The target is the molybdopterin synthase sulfur carrier subunit from Verrucomicrobiota.

Target sequence: MQITILYFAQLAELAGKTEEQRHVDSSSVEQLYHSLKEDYTFPHSFDAIQVAINHELTPEGRPLQDGDTLTFLPPMTGG

Starting antibody Fv, numbered sequentially along each chain: VH: QVQLKESGPGLVAPSQSLSITCTVSGFSLTSASVNWVRQPPGKGLEWLGMINLKGNESYNSALKSRLSISKDNSKSQVFLKMNSLHTDDTARYYCARTPIIAADYWGQGTTLTVSS VL: DIQMTQSPASLSASVGETVTITCRASGNIRNVVAWYQQKQGKSPQLLVYYMATLADGVPSRFSGSGSGTQYSLKINSLQPEDFGSYYCQHTYETPYTFGGGTKLEIK

Backbone model:
Amino acid sequence: MQITILYFAQLAELAGKTEEQRHVDSSSVEQLYHSLKEDYTFPHSFDAIQVAINHELTPEGRPLQDGDTLTFLPPMTGG
Amino acid sequence: QVQLKESGPGLVAPSQSLSITCTVSGFSLTSASVNWVRQPPGKGLEWLGMINLKGNESYNSALKSRLSISKDNSKSQVFLKMNSLHTDDTARYYCARTPIIAADYWGQGTTLTVSS
Amino acid sequence: DIQMTQSPASLSASVGETVTITCRASGNIRNVVAWYQQKQGKSPQLLVYYMATLADGVPSRFSGSGSGTQYSLKINSLQPEDFGSYYCQHTYETPYTFGGGTKLEIK
């Protein structure tokens, strides 16, 4: 399936881009995050980040679907 | 460059229906959600509902039975419909772009008066 | 549904003072809170989102803080252009409710 990934704030700096498309075989958001964390050296564990699917916060999570736009929101440190 | 503009009827009688059109420019409706918010005279902001970039809608729980939001991506238009109007529905109605978790651009709003 | 209780409802302060506006959520919103400024006769404008991220062009005298259910907007060194109304909103889960607002009057 094809997923659009939008990178937010610190994660965009670390990825070197604001947007990316990936083909993924798993519908697991967590598996996708772990792959990106390894690729770009993101410092946050999955339980410390929040996920938005199609620009809506999805706190319960759900399986990815083809054509989803996925955004990872890092924890705020200035709080 | 990003703009949203609401247009509506201005004055409507009680029990009738409201239709407001939000016309957008400078972005695609497939790249951001649009939210509808109203503000009665001298009062605060009330979230009415939204339509996301995939066309899925969500509504204010208290108003859900009277509201309908739809869009036409090719015309860059979002539509708000509200049935069974009351005088309490008198307000300024806004559409706002929500690219991620917050509304970064707002229309100027359009005033609806519900009066006999 | 998560409700936002905003306080104070109104506030008077002098130029140069520091003021704080608070919002309490009826459930944990995990920092997914935004703050808007609305000047009289104008549309709302985004100030802060995701608890503490300033929107583009917003002066650094504005800051957001909080966690869990308690959130604050702080305005340091108040300026004449800061008068108006302020609203918090959560976008953690629908419905995306607003706080009742705070009217800030400059003495």

All structures and binding changes here come from computational prediction, and none has been measured.

## Step 1: VH Leu53

The first swap puts threonine in place of VH Leu53, a CDR-H2 residue resting against target Asn54 and His55. Predicted binding is weaker, so the starting design remains the incumbent. The variant has no reliably modelled placement, but a short, polar side chain may cover this loop less well.

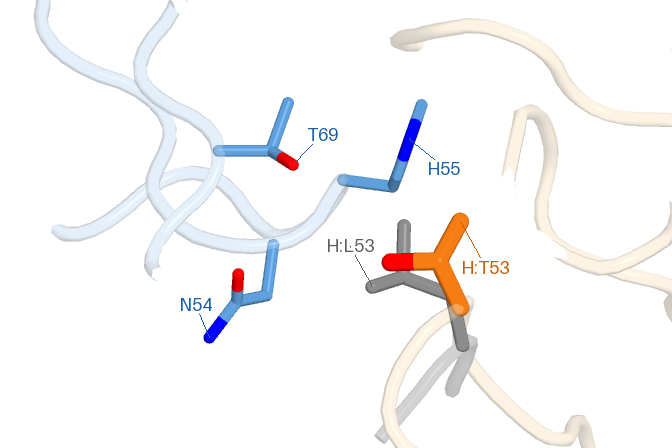
Threonine in place of VH Leu53 near target Asn54, His55 and Thr69, with the old side chain gray, the new one orange and target residues blue. The close-ups each come from a single predicted structure, whose polar contacts are dashed; the text counts only contacts that most of the models share.

## Step 2: VL Tyr50

Threonine goes in place of VL Tyr50 in CDR-L2. The tyrosine lies against target Leu73 and Met76 and hydrogen-bonds to Gln50 and the Pro74 backbone. The modelled interaction gets much weaker, and the swap is dropped. The complex is too uncertain to read, though threonine probably lacks the reach to serve these partners.

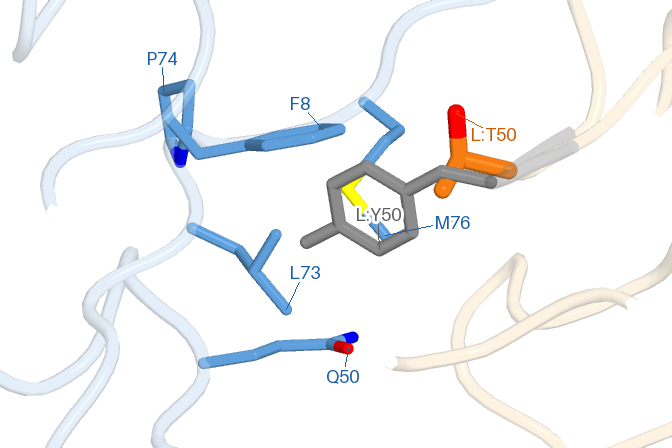
Threonine in place of VL Tyr50, with target Phe8, Gln50, Leu73, Pro74 and Met76.

## Step 3: VH Ile101

In CDR-H3, VH Ile101 nestles against target Leu57 and Leu73. Threonine in its place is predicted to be tolerated, with no gain to displace the incumbent. It only grazes those leucines and target Phe8, which suggests that snug hydrophobic contact here is dispensable.

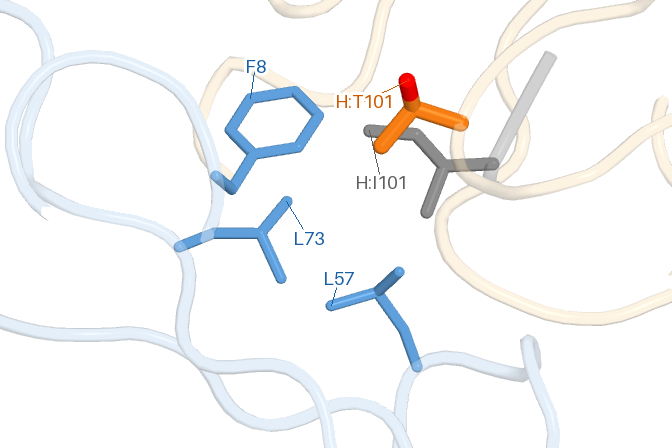
Threonine in place of VH Ile101, with target Phe8, Leu57 and Leu73.

## Step 4: VL Glu93

Next comes arginine in place of VL Glu93, a CDR-L3 residue with no lasting target contact. Predicted binding is stronger, and this becomes the incumbent. The arginine forms a salt bridge with target Glu60, so complementary charge is a plausible, if tentative, explanation.

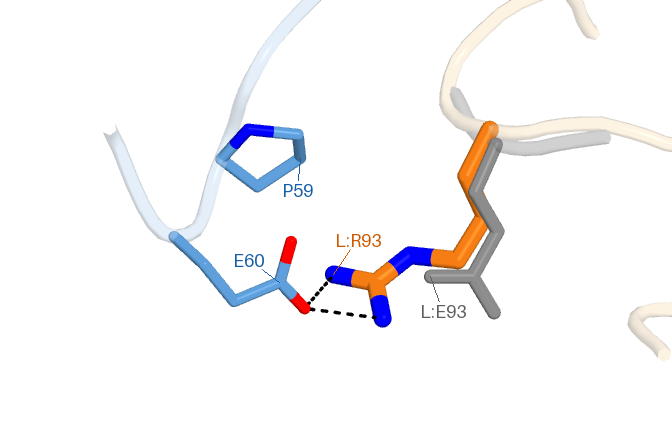
Arginine in place of VL Glu93, with target Pro59 and Glu60.

## Step 5: VH Ala32 and Ser33

Two CDR-H1 swaps arrive together: leucine in place of VH Ala32 and asparagine in place of VH Ser33. The alanine has no consistent contact, and the serine just brushes target Asn54 and His55. The pair is expected to enhance affinity and is carried forward.

VH Leu32 leans on target His55, and VH Asn33 hydrogen-bonds to the target's Asn54 backbone. VH Lys54 trades a hydrogen bond to the target's Gly67 backbone for a salt bridge with Asp68, while VH Leu53 loses target His55 and VH Ile100 loses target Thr71. The longer side chains may fit this loop better, but neither can be credited from this step alone.

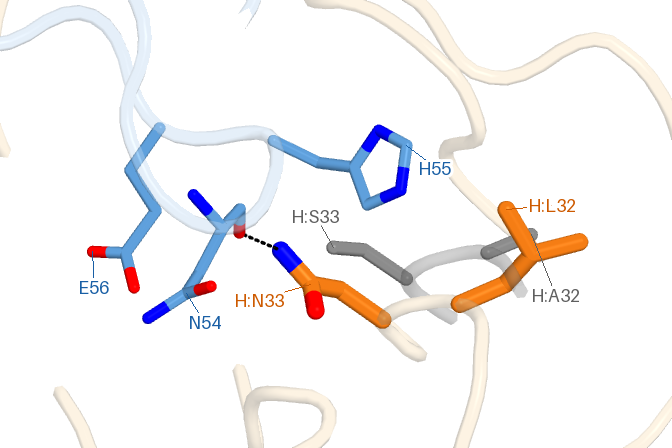
Leucine and asparagine in place of VH Ala32 and Ser33, with target Asn54, His55 and Glu56.

## Step 6: VH Leu32

Alanine returns in place of VH Leu32, which touches target His55, while VH Asn33 stays. This is predicted to be damaging, so leucine is kept. Alanine hardly reaches the histidine. VH Leu53 and Ile100 recover their lost contacts and VL Arg30 bonds to the target's Asp47 backbone, evidently without compensating. The leucine therefore seems to contribute, probably by covering the histidine ring.

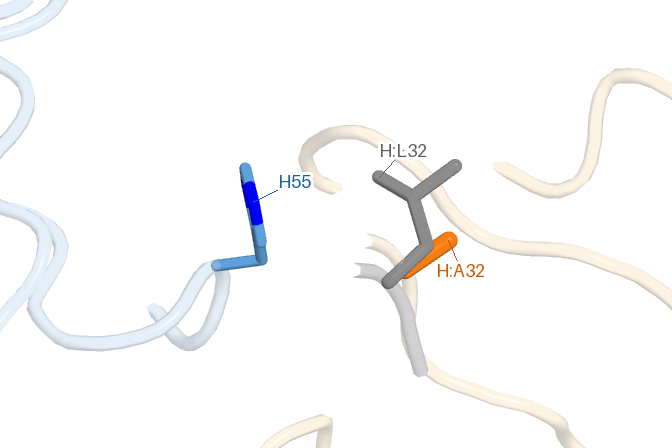
Alanine in place of VH Leu32, with target His55.

## Step 7: VL Tyr92

Lysine is tried in place of VL Tyr92, which sits against target Leu57 and Pro59. The swap is expected to reduce affinity and is discarded. Lysine hydrogen-bonds to target Gln50 instead, VL Arg93 loses its salt bridge, and VL Met51 shifts from target Met76 to Gly78. A long, charged side chain may be awkward beside this nonpolar patch.

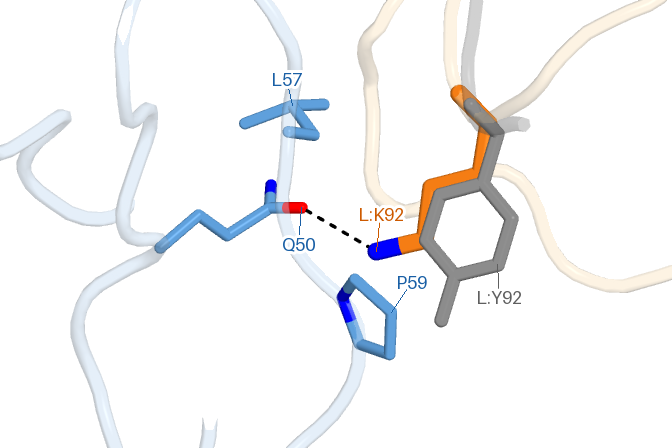
Lysine in place of VL Tyr92, with target Gln50, Leu57 and Pro59.

## Step 8: VL Arg93

Glutamate goes back in place of VL Arg93, the partner of target Glu60. Predicted binding is essentially unchanged, and the incumbent keeps arginine. Glutamate makes no lasting contact, so the salt bridge appears to add little in this background, despite step 4.

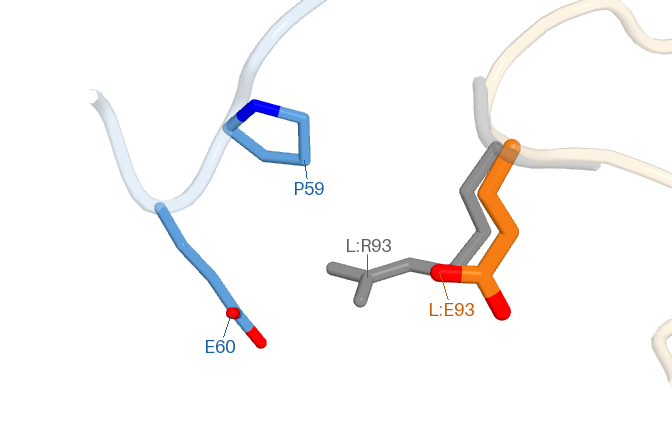
Glutamate in place of VL Arg93, with target Pro59 and Glu60.

## Step 9: VL Arg30

In CDR-L1, VL Arg30 touches target Gln50 and hydrogen-bonds to it through its own backbone. With asparagine in its place, the modelled interaction holds steady, and the incumbent stands. The other contact goes but the backbone bond survives, likely because it needs no particular side chain.

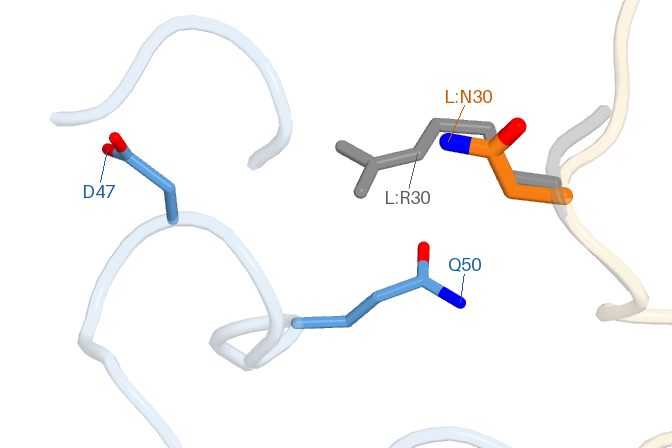
Asparagine in place of VL Arg30, with target Asp47 and Gln50.

## Step 10: VL Val32 and Tyr50

This step combines isoleucine in place of VL Val32 with histidine in place of VL Tyr50. The valine touches target Leu57, and the tyrosine now contacts target Phe8 alongside its earlier partners. Predicted binding is weaker, and neither swap is kept.

VL Ile32 adds target Gln50, and VH Ile100 gains target Thr71 and Leu73, but VL His50 retains only target Met76 and neither hydrogen bond. Losing the tyrosine is the likelier cause, although the swaps are not separated.

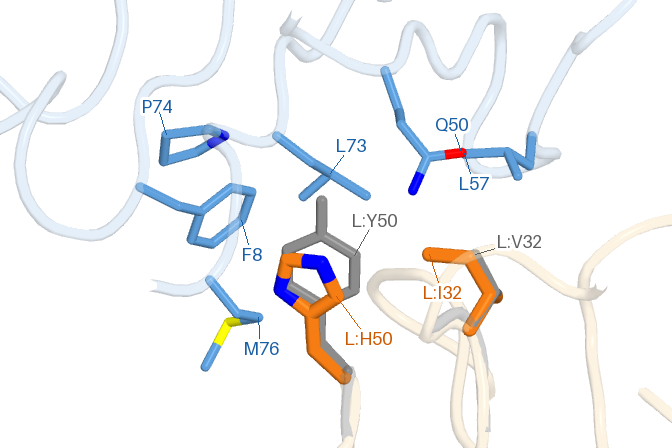
Isoleucine and histidine in place of VL Val32 and Tyr50, with target Phe8, Gln50, Leu57, Leu73, Pro74 and Met76.

## Step 11: VL Tyr50

Phenylalanine in place of VL Tyr50 removes just the hydroxyl from a residue that touches target Phe8, Leu73 and Met76 and bonds to Gln50 and Pro74. The modelled interaction gets far weaker, so tyrosine stays.

The ring still meets target Leu73 and Met76, but the Phe8 contact and both hydrogen bonds vanish. VL Met51 also loses target Met76, while VH Ile100 picks up target His55 and Thr71. A ring alone seems insufficient, and the hydroxyl probably anchors it.

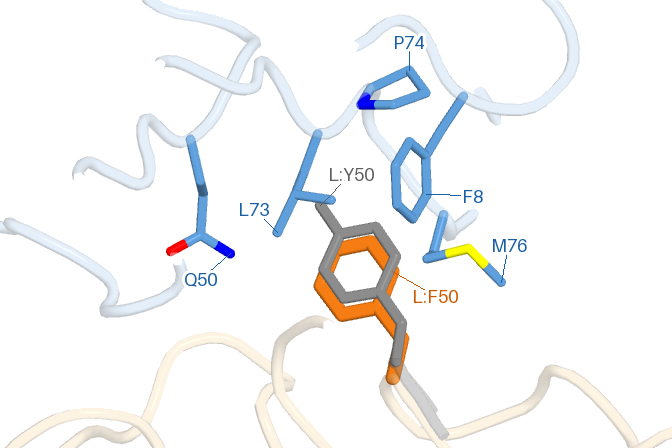
Phenylalanine in place of VL Tyr50, with target Phe8, Gln50, Leu73, Pro74 and Met76.

## Step 12: VL Tyr92

Serine goes in place of VL Tyr92, the neighbour of target Leu57 and Pro59. This is predicted to be tolerated, leaving the incumbent as it is. Serine only skims target Leu57, and the VL Arg93 salt bridge disappears. Since ring and bridge can both go, the setback in step 7 more likely reflects something lysine introduces.

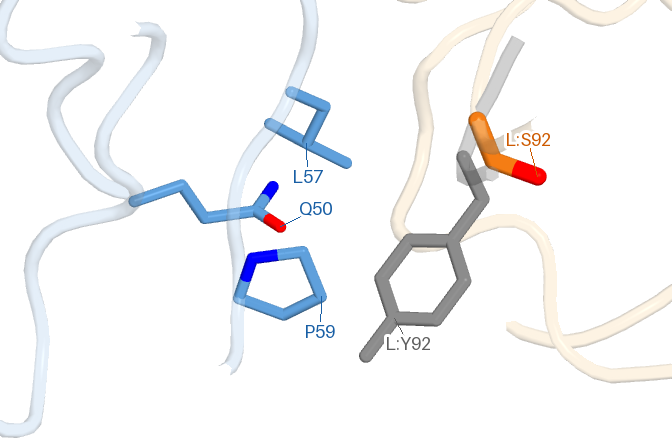
Serine in place of VL Tyr92, with target Gln50, Leu57 and Pro59.

## Step 13: VH Pro99

The swap here is tyrosine in place of VH Pro99, a CDR-H3 residue whose backbone hydrogen-bonds to target His55. It is predicted to be advantageous and joins the incumbent.

Tyrosine settles against target Leu6 and His55. The backbone bond to His55 now comes from VH Ile100, which also regains target Thr71, and VH Asn33 adds a bond to the target's His55 backbone. The ring probably supplies useful contact area, and removing proline may let the loop adjust.

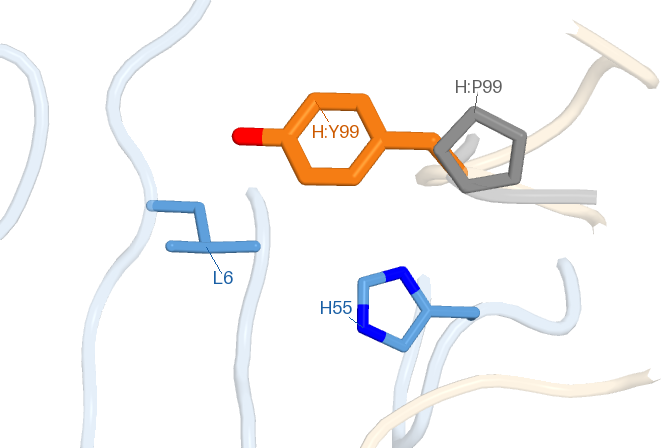
Tyrosine in place of VH Pro99, with target Leu6 and His55.

## Step 14: VL Arg93

On the updated incumbent, glutamate is again tried in place of VL Arg93, which still pairs with target Glu60. Predicted binding stays about level, and arginine is retained. Glutamate again finds no steady partner, reinforcing the impression that this bridge is optional.

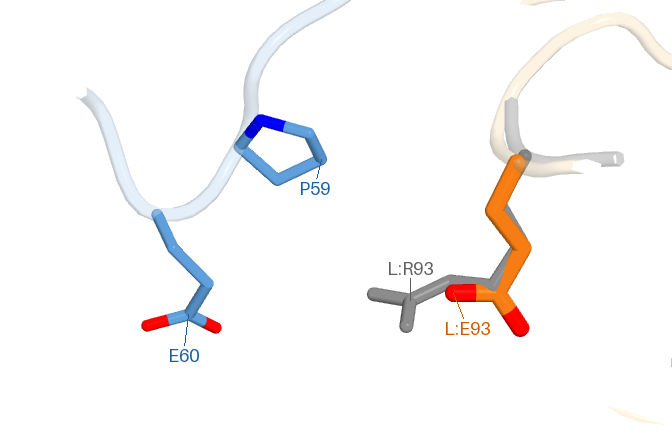
Glutamate in place of VL Arg93, with target Pro59 and Glu60.

## Step 15: VL Tyr50

Serine goes in place of VL Tyr50, which touches target Phe8, Leu73 and Met76 and now bonds to Gln50 and the backbones of both Leu73 and Pro74. This is expected to reduce affinity, so the incumbent stays.

Serine keeps only target Phe8, and VH Asn33 loses its bond to target His55. A hydroxyl apparently needs the ring to position it. The contacts do not explain why serine costs less than threonine or phenylalanine did in earlier backgrounds.

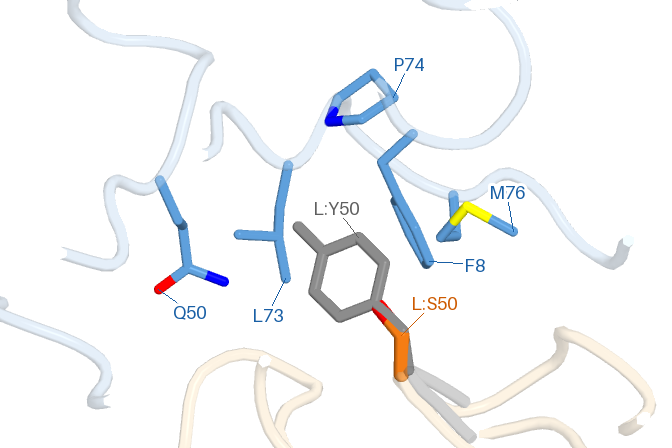
Serine in place of VL Tyr50, with target Phe8, Gln50, Leu73, Pro74 and Met76.

## The resulting design

The best design overall comes from step 13 and carries VH Leu32, Asn33 and Tyr99 with VL Arg93. Its interface is confidently modelled, and predicted binding is far stronger than at the start.

Final sequence: VH: QVQLKESGPGLVAPSQSLSITCTVSGFSLTSLNVNWVRQPPGKGLEWLGMINLKGNESYNSALKSRLSISKDNSKSQVFLKMNSLHTDDTARYYCARTYIIAADYWGQGTTLTVSS VL: DIQMTQSPASLSASVGETVTITCRASGNIRNVVAWYQQKQGKSPQLLVYYMATLADGVPSRFSGSGSGTQYSLKINSLQPEDFGSYYCQHTYRTPYTFGGGTKLEIK

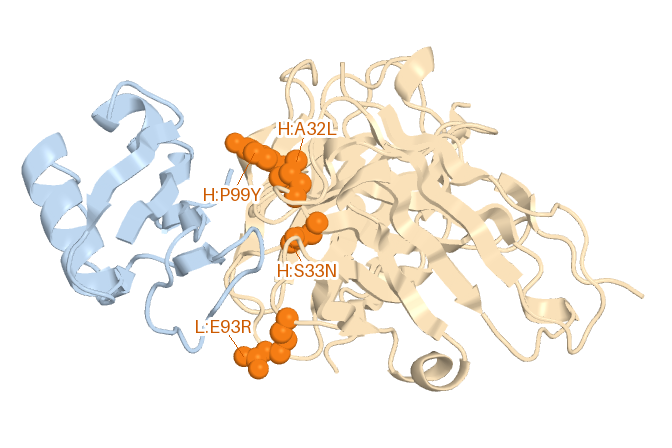
The final complex, with the target pale blue, the binder pale orange and side chains that differ from the start as orange spheres.

## What this target wants

The predictions favor tyrosine at VL 50, with its ring against target Phe8, Leu73 and Met76 and hydrogen bonds to Gln50 and the nearby backbone. Around target Asn54 and His55, they favor substantial side chains: leucine at VH 32 and 53, and tyrosine at VH 99, which also reaches target Leu6. VH Asn33 offers hydrogen bonds to that loop's backbone, though it is never tested alone.

VH 101 and VL 30 and 92 accept the smaller polar residues tried, and a positive charge at VL 93 is an uncertain bonus. The predictions argue against replacing VL Tyr50, even with phenylalanine, shortening either VH leucine, or placing lysine at VL 92.